The binder covers a largely nonpolar stretch of helical surface, dotted with polar side chains and edged by charged ones. That surface belongs to a Brassicaceae protein of the tetratricopeptide-like helical domain superfamily.

Target sequence: MDMSGEGAAVLQRLEDALAVAEAEYLVKEARDVRLIIAQIHILQKNIDEALKSYEQLTKEDPKDFRPYLCSETTSIFGMIVNHK

The starting design is a 93-residue minibinder: PPRRKVKKLVRVIRIFYEALDSGDDDEAKAEINRELRRLGFSPEAADAFLRFFSDFQEDLLRASSSGSGSSLEDLLIDFHVYLISMFTRLVDA

Co-folded model of the target and the binder:
Amino acid sequence: MDMSGEGAAVLQRLEDALAVAEAEYLVKEARDVRLIIAQIHILQKNIDEALKSYEQLTKEDPKDFRPYLCSETTSIFGMIVNHK
Amino acid sequence: PPRRKVKKLVRVIRIFYEALDSGDDDEAKAEINRELRRLGFSPEAADAFLRFFSDFQEDLLRASSSGSGSSLEDLLIDFHVYLISMFTRLVDA
């Protein structure tokens, strides 16, 4: 997905969805939205922001493998991109 | 801590990326197959992953050399989606 101007609009819609999920105490859904927000940051080349999100998500629920997996793969990917 | 399976998955990812540097795909594929089987994947599922790995490796090289096709970030996201789906099915089983 091309994320230039459309990325800002997508992020706003995701932040609105996150606010609703948090207000409704939908913890699982809020975590799902936060993972998607981190993916958008990757697509916008905001790698450090994505890694921060993954670290926080892992800290909050260490049994959830998803943010840990994404954090490790993103870090490895960063090393490959810097090599090239 | 409940991270044993995830740590093994991260090891599979490291084998994949190290194979990109070394160029020795056969040894990397054998090790990936062993780790996937130890995680509980069937031979068919391990073969499917190895086909995905080969396709992803080819796409990554194409994206980095020509700039056509998927961007590197798009490929990373596809990889995340595939890996999460694969291990969600394993955890739910």
């Amino acid at each position: 997905m091309d994320m230039s101007g459309e990325g800002a609009a997508v992020l706003q819609r995701l932040e609105d969805a996150l606010a609703v999920a948090e207000a409704e105490y939908l913890v699982k859904e809020a975590r799902d939205v936060r993972l998607i927000i981190a993916q958008i940051h990757i697509l916008q080349k905001n790698i450090d922001e994505a890694l921060k999100s993954y670290e926080q998500l892992t800290k909050e629920d260490p049994k959830d493998f998803r943010p840990y997996l994404c954090s490790e793969t993103t870090s490895i990917f960063g090393m490959i991109v810097n090599h090239k | 801590p409940p991270r044993r399976k995830v740590k093994k998955l991260v090891r599979v990812i490291r084998i994949f990326y190290e194979a990109l540097d070394s160029g020795d795909d056969d040894e990397a594929k054998a090790e990936i197959n062993r780790e996937l089987r130890r995680l509980g994947f069937s031979p068919e599922a391990a073969d499917a992953f190895l086909r995905f790995f080969s396709d992803f490796q080819e796409d990554l090289l194409r994206a980095s050399s020509s700039g056509s096709g998927s961007s590197l970030e798009d490929l990373l996201i596809d990889f995340h989606v595939y890996l999460i789906s694969m291990f969600t099915r394993l955890v739910d089983a």

Its helix 1 lies along target F65, Y68, L69, E72, T73, I76 and I80, while helix 4 runs alongside and reaches target Q39, I42, L43 and K45. All structures here are computer models, and their effects on binding are predicted, not measured. Each candidate is made from the best design so far, called the template, and all mutations are in the binder.

## Positions 3, 6 and 80

Is it true that R3→L/V6→L/H80→L is predicted to bind less tightly than the template? No, predicted binding is roughly equal.

In helix 1, L3 gives up the arginine's hydrogen bond to the backbone of target P62, while L6 still rests on target F65 and Y68. In helix 4, L80 trades a hydrogen bond to target T73 for packing against L69 and T73, keeping C70. The binder shifts, gaining helix 1 contacts but losing its salt bridge to target K45. Gains and losses may cancel, and the template stays.

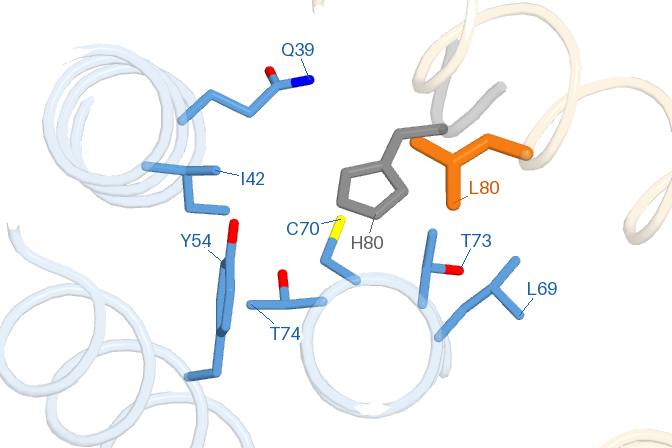
H80→L, with the old side chain gray, the new one orange, and target residues including L69, C70 and T73 blue. Here and below, any dashes link polar atoms that lie close in one sampled model; the text goes by what most predictions agree on, which may be fewer bonds.

## Positions 9, 10 and 77

Does L9→Y/V10→N/I77→R rate as better, worse or a tie in predicted binding? Worse.

In the template, L9 meets target L69, V10 meets target E72, and I77 lies against target Q39, I42 and L43. The candidate cannot be placed reliably, so its contacts are unknown. Bulkier or more polar groups may suit these packing sites poorly, but no single mutation can be blamed, and none is kept.

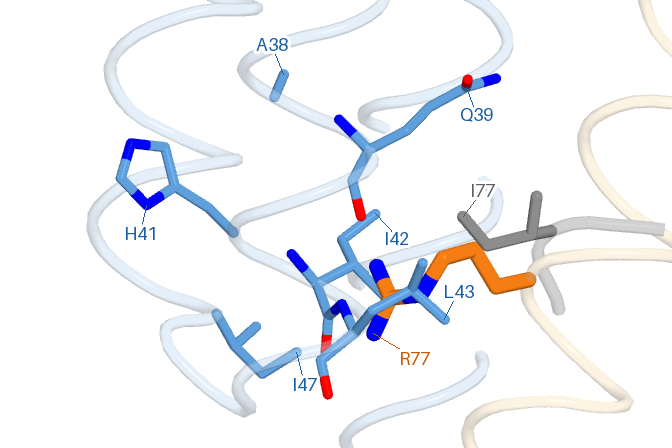
I77→R near target Q39, I42 and L43, with the candidate laid onto the earlier pose.

## Positions 61 and 80

What happens to predicted affinity with L61→N/H80→V? It falls.

L61, in helix 3, only grazes target K84, whereas H80 touches target C70 and hydrogen-bonds to T73. The new pose is uncertain. Short, branched valine may lack the reach of histidine or leucine, though L61→N could also contribute. The template is unchanged.

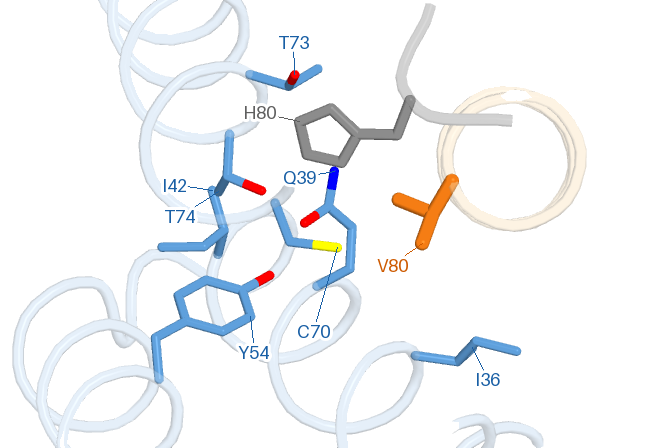
H80→V beside target C70, T73 and T74.

## Position 77

Is I77→A predicted to be affinity-enhancing, affinity-reducing or neutral? Affinity-reducing.

Alanine removes most of the side chain that covers target Q39, I42 and L43. No dependable pose emerges, but this lone mutation suggests that the patch needs substantial nonpolar contact. I77 stays.

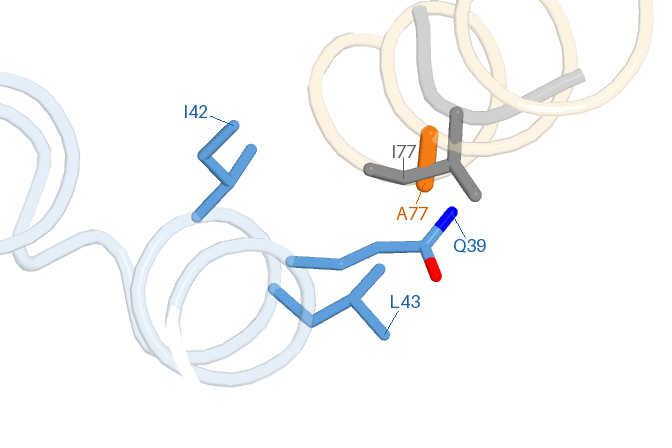
I77→A facing target Q39, I42 and L43.

## Positions 6, 73 and 81

How does V6→D/E73→W/V81→G alter the modelled interaction? It weakens it.

The mutations put a charge where V6 meets target F65 and Y68, remove the acid that pairs with target K45, and place flexible glycine in helix 4 near target Q39. Any of these could be costly, and without a trustworthy pose the cause remains open. All are dropped.

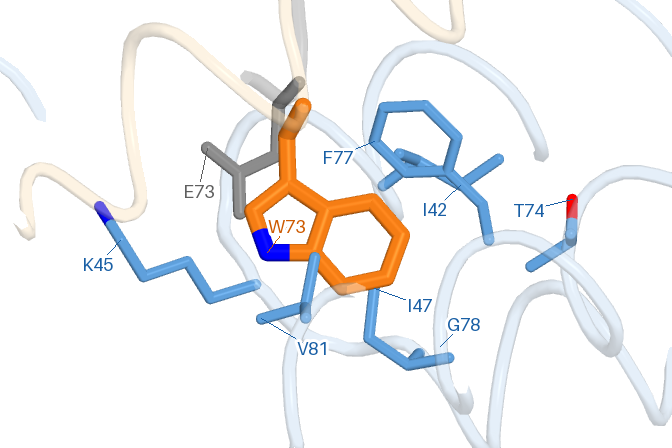
E73→W near target I42, K45 and F77.

## Positions 84 and 88

Is I84→L/T88→I expected to bind better than the template, worse or the same? Worse.

In the template's helix 4, I84 sits against target F65 and R66, and T88 just brushes F65. Both replacements are nonpolar, and the candidate's placement is too uncertain for contacts to explain the result. The pair is set aside.

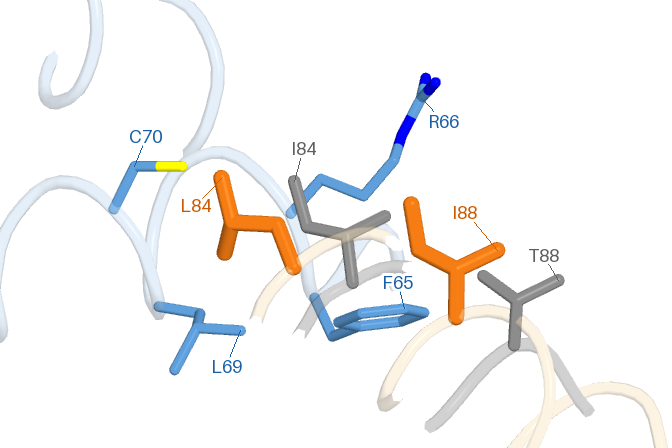
I84→L/T88→I near target F65, R66, L69 and C70, with the candidate laid onto the earlier pose.

## Positions 13 and 73

Is it true that I13→A/E73→L is predicted to bind less tightly than the template? Yes, it is.

Alanine shortens the helix 1 side chain resting on target T73. Leucine might preserve E73's packing against target I42 and L43, but cannot form its salt bridge to K45. Either loss may matter, though there is no reliable pose to check. The template stands.

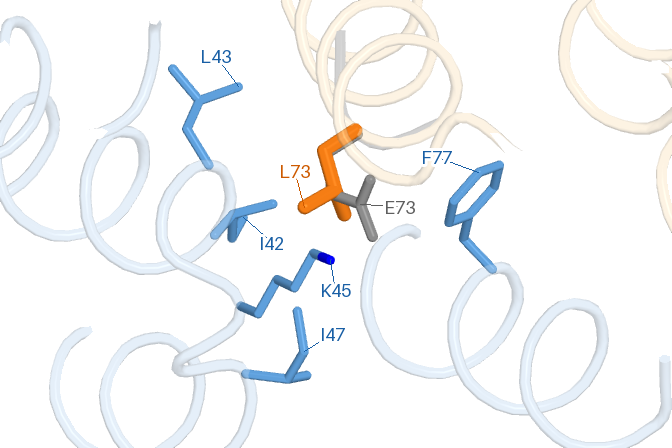
E73→L beside target I42, L43 and K45.

## Positions 6, 9 and 13

Which describes predicted binding for V6→T/L9→I/I13→Q: better, worse or a tie? Worse.

The original residues form a nonpolar stripe on helix 1, facing target F65, Y68, L69 and T73. Threonine and glutamine make it more polar, and isoleucine changes its shape. That plausibly loosens the fit, but the new contacts cannot be established. The mutations are discarded.

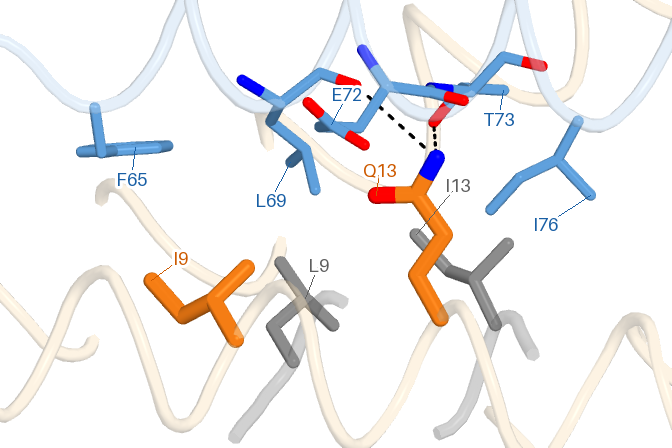
L9→I/I13→Q near target L69, E72 and T73.

## Positions 45, 84 and 88

How does predicted affinity change with A45→R/I84→Q/T88→I? It rises sharply.

The binder shifts. Where I84 lay against target F65 and R66, Q84 hydrogen-bonds to target Q39, T73, T74 and the backbone of C70, using an amide that can both donate and accept. I88 takes over the packing on target F65 and R66. Position 45, in helix 3, has no lasting target contact before or after. Binder D74 gains a salt bridge to target K45, while binder R14 loses its own to target E72.

Since T88→I also appeared in the losing candidate with L84, glutamine or its pairing with I88 may matter, but no mutation is isolated. This becomes the template.

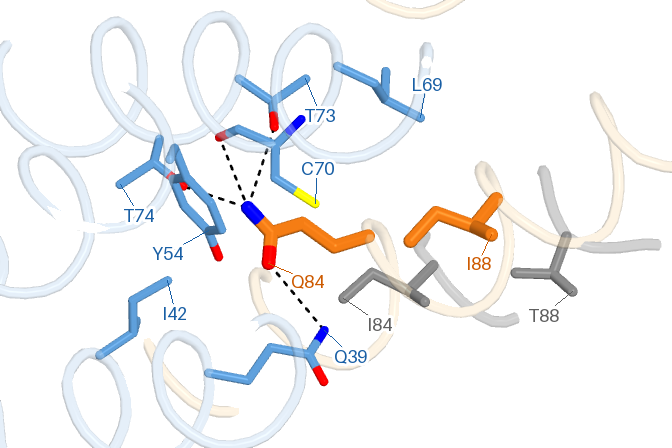
I84→Q/T88→I with target Q39, C70, T73 and T74, the old binder laid onto the new pose.

## Positions 29 and 69

Does K29→L/G69→E enhance predicted affinity, reduce it or leave it alone? It enhances it.

Neither position 29, in helix 2, nor position 69, in helix 4, touches the target consistently in either design, so contacts do not explain the gain. Replacing glycine might steady the helix. Both mutations carry forward.

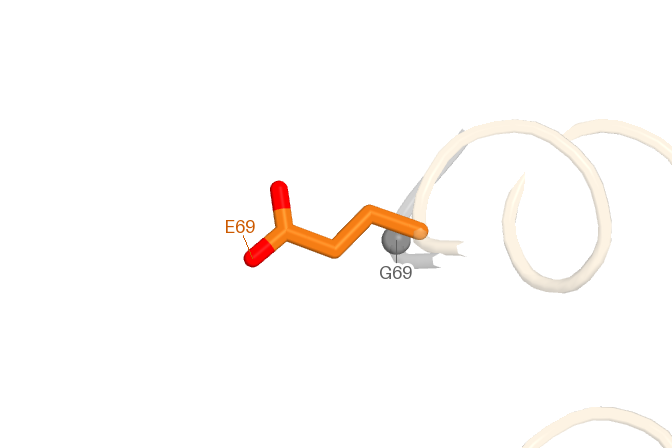
G69→E, with no target residue close enough to be drawn.

## Position 87

What does F87→L do to the modelled interaction? It strengthens it.

Both side chains reach from helix 4 to target L69, and binder Q84 loses its hydrogen bond to target T73. The contacts offer no clear reason for the gain, although the smaller leucine may fit more comfortably. L87 joins the template.

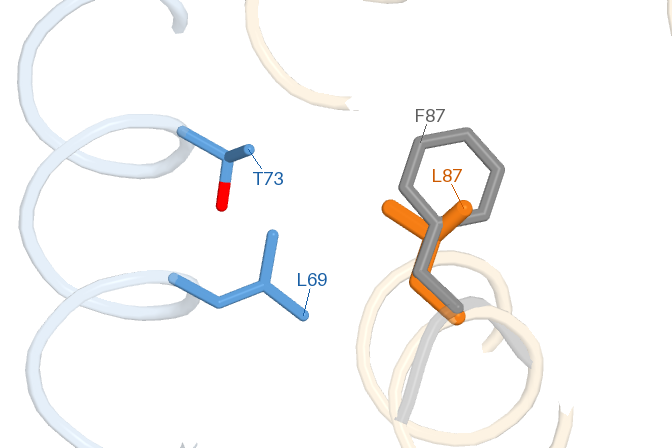
F87→L beside target L69 and T73.

## Positions 13, 77 and 84

Is predicted binding better, worse or the same with I13→E/I77→V/Q84→P? Far worse.

The binder moves, and P84 rests on target I40, without the hydrogen bonds that Q84 now makes to target Q39, Y54, T74 and the C70 backbone. Proline may also distort helix 4. V77 loses the isoleucine's contacts with target I42, L43, K45 and F77. Position 13 leaves target T73, forming a salt bridge with R66 but approaching the like-charged D32. The harm may be shared among the mutations, and none is retained.

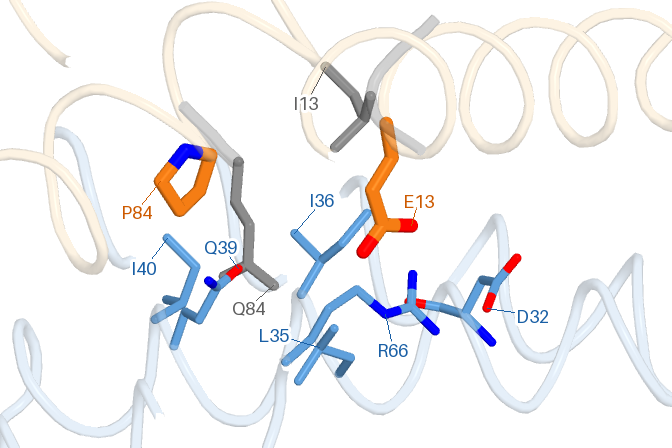
I13→E/Q84→P with target D32, I36, I40 and R66, the old binder laid onto the new pose.

## Positions 10 and 91

Does V10→I/V91→L come out better, worse or tied in predicted binding? Better.

I10 keeps the valine's contact with target E72 and extends to Y68 and L69. L91, in helix 4, stays on target F65, and binder K7 now meets target Y68. Slightly larger nonpolar side chains probably fill this region more fully, though their separate effects are unknown. Both enter the template.

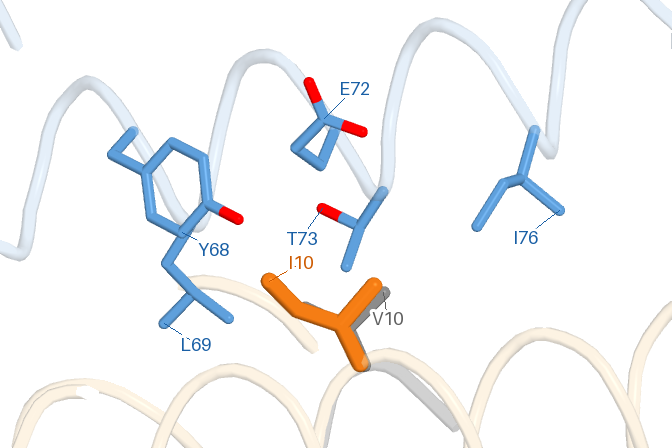
V10→I against target Y68, L69 and E72.

## Positions 77 and 81

Where does predicted affinity go with I77→T/V81→P? It falls.

Of target I42, L43, K45 and F77, the smaller, polar T77 retains only L43. P81 keeps the valine's packing on target Q39, I42 and L43 and adds a hydrogen bond from its backbone to Q39. Binder L76 also leaves target F77. Thinner packing and strain in helix 4 are both plausible causes, and the template stays.

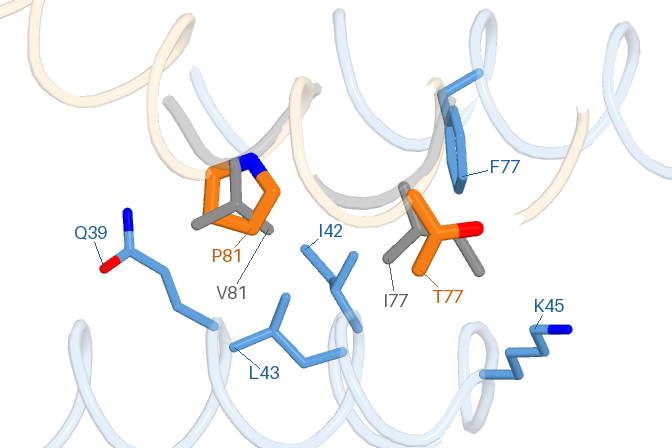
I77→T/V81→P facing target Q39, I42, L43, K45 and F77.

## Position 2

Would P2→L be classed as enhancing, reducing or neutral for predicted affinity? Reducing.

P2, in the opening loop, has no persistent target contact, and L2 only skims target F65. Meanwhile binder P1 and I88 lose target F65, and binder K7 loses target Y68. A marginal new contact seems to cost established ones, so P2 remains.

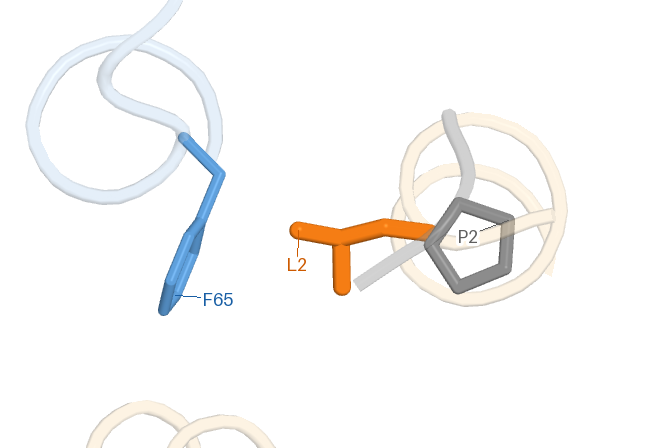
P2→L near target F65.

## Positions 6 and 47

How does V6→M/D47→S affect the computed interaction? It diminishes it.

M6 meets target F65, Y68 and L69 just as valine does, but binder K7 loses target Y68. Position 47, in helix 3, makes no regular target contact either way. Methionine may crowd its neighbours, though this pair cannot settle the cause. Neither mutation is adopted.

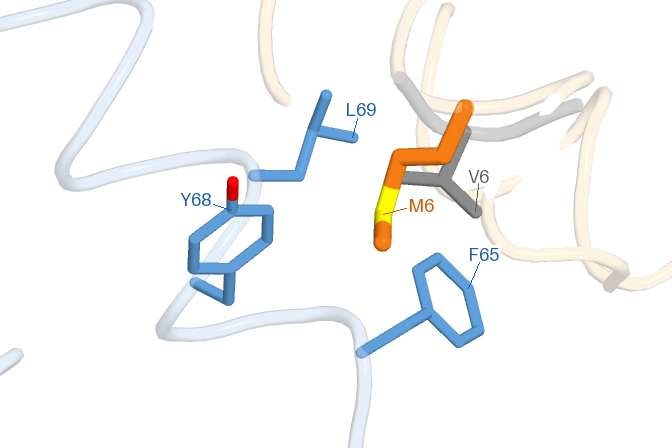
V6→M among target F65, Y68 and L69.

## Position 81

Is it true that V81→P alone is predicted to bind less tightly than the template? Yes.

P81 again keeps the packing on target Q39, I42 and L43 and gains a backbone hydrogen bond to Q39. However, binder E73 gives up its salt bridge to target K45 while gaining contact with target V81, and binder I77 leaves target I42. Proline lacks the backbone NH that supports a helix, so it probably disturbs these nearby turns. The template keeps valine.

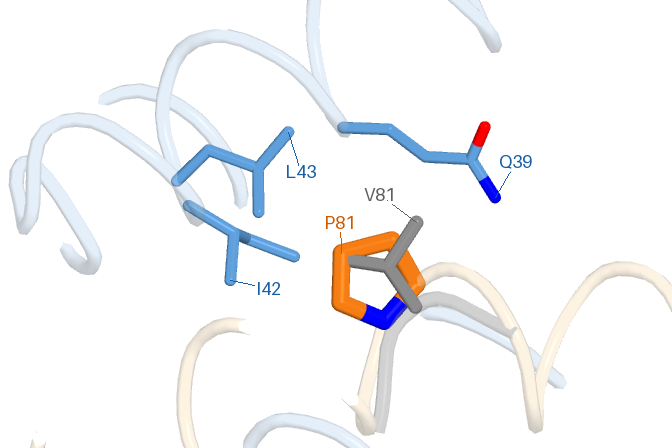
V81→P beside target Q39, I42 and L43.

## Position 6

Is V6→M alone expected to bind better than the template, worse or the same? Worse.

Contacts with target F65, Y68 and L69 persist, but binder K7 again loses target Y68, and binder D21 loses target I80. Methionine is thus unfavorable even without D47→S, perhaps because its length nudges helix 1 away. V6 stays.

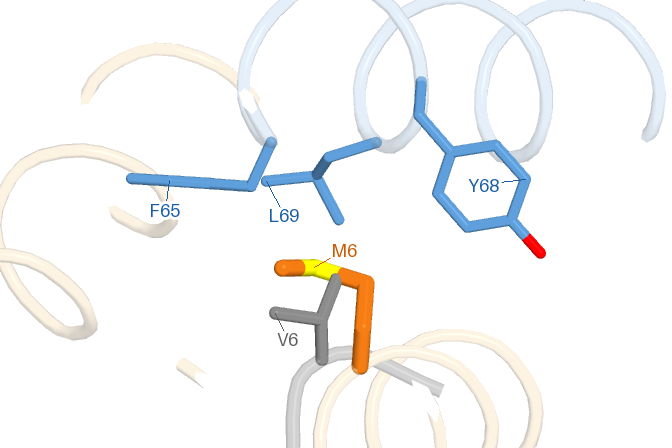
V6→M against target F65, Y68 and L69.

## The resulting design

The best design carries V10→I/K29→L/A45→R/G69→E/I84→Q/F87→L/T88→I/V91→L. Its predicted binding is far better than the starting design's, and its interface is modelled with confidence.

Its sequence: PPRRKVKKLIRVIRIFYEALDSGDDDEALAEINRELRRLGFSPERADAFLRFFSDFQEDLLRASSSGSESSLEDLLIDFHVYLQSMLIRLLDA

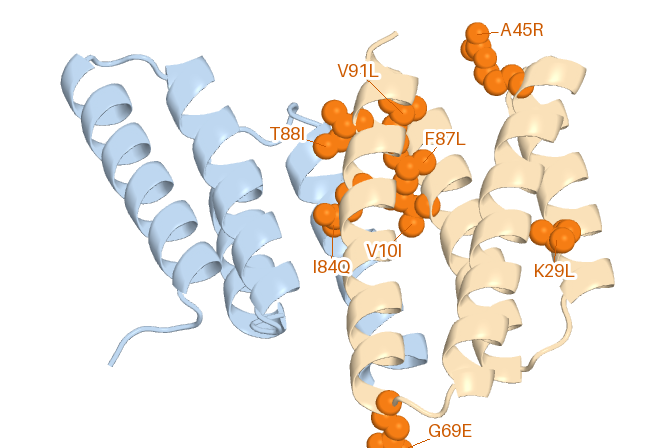
The whole final complex, with the target pale blue, the binder pale orange and side chains that differ from the start as orange spheres.

What does this target want from a binder? The predictions favor two helices with nonpolar packing around a polar centre. In that centre, binder Q84 hydrogen-bonds to target Q39, Y54, T74 and the C70 backbone, with binder H80 bonding to target T74 and binder S85 to target Q39.

Around it, they favor aliphatic side chains of well-matched size. Binder I77 and V81 cover target I42 and L43, while binder V6, I10, L87, I88 and L91 cover the patch formed by target F65, Y68 and L69. Binder I13 and Y17 continue the packing over target T73, I76 and F77, and the binder's acidic E73 and D74 pair with target K45.

Single mutations argue for leucine over phenylalanine at binder position 87, and against alanine at 77, proline at 81, methionine at 6 and leucine at 2. The predictions also disfavor polar or charged residues at 6, 10, 13 and 77, proline at 84 and loss of the acid at 73, though that evidence comes only from combined mutations.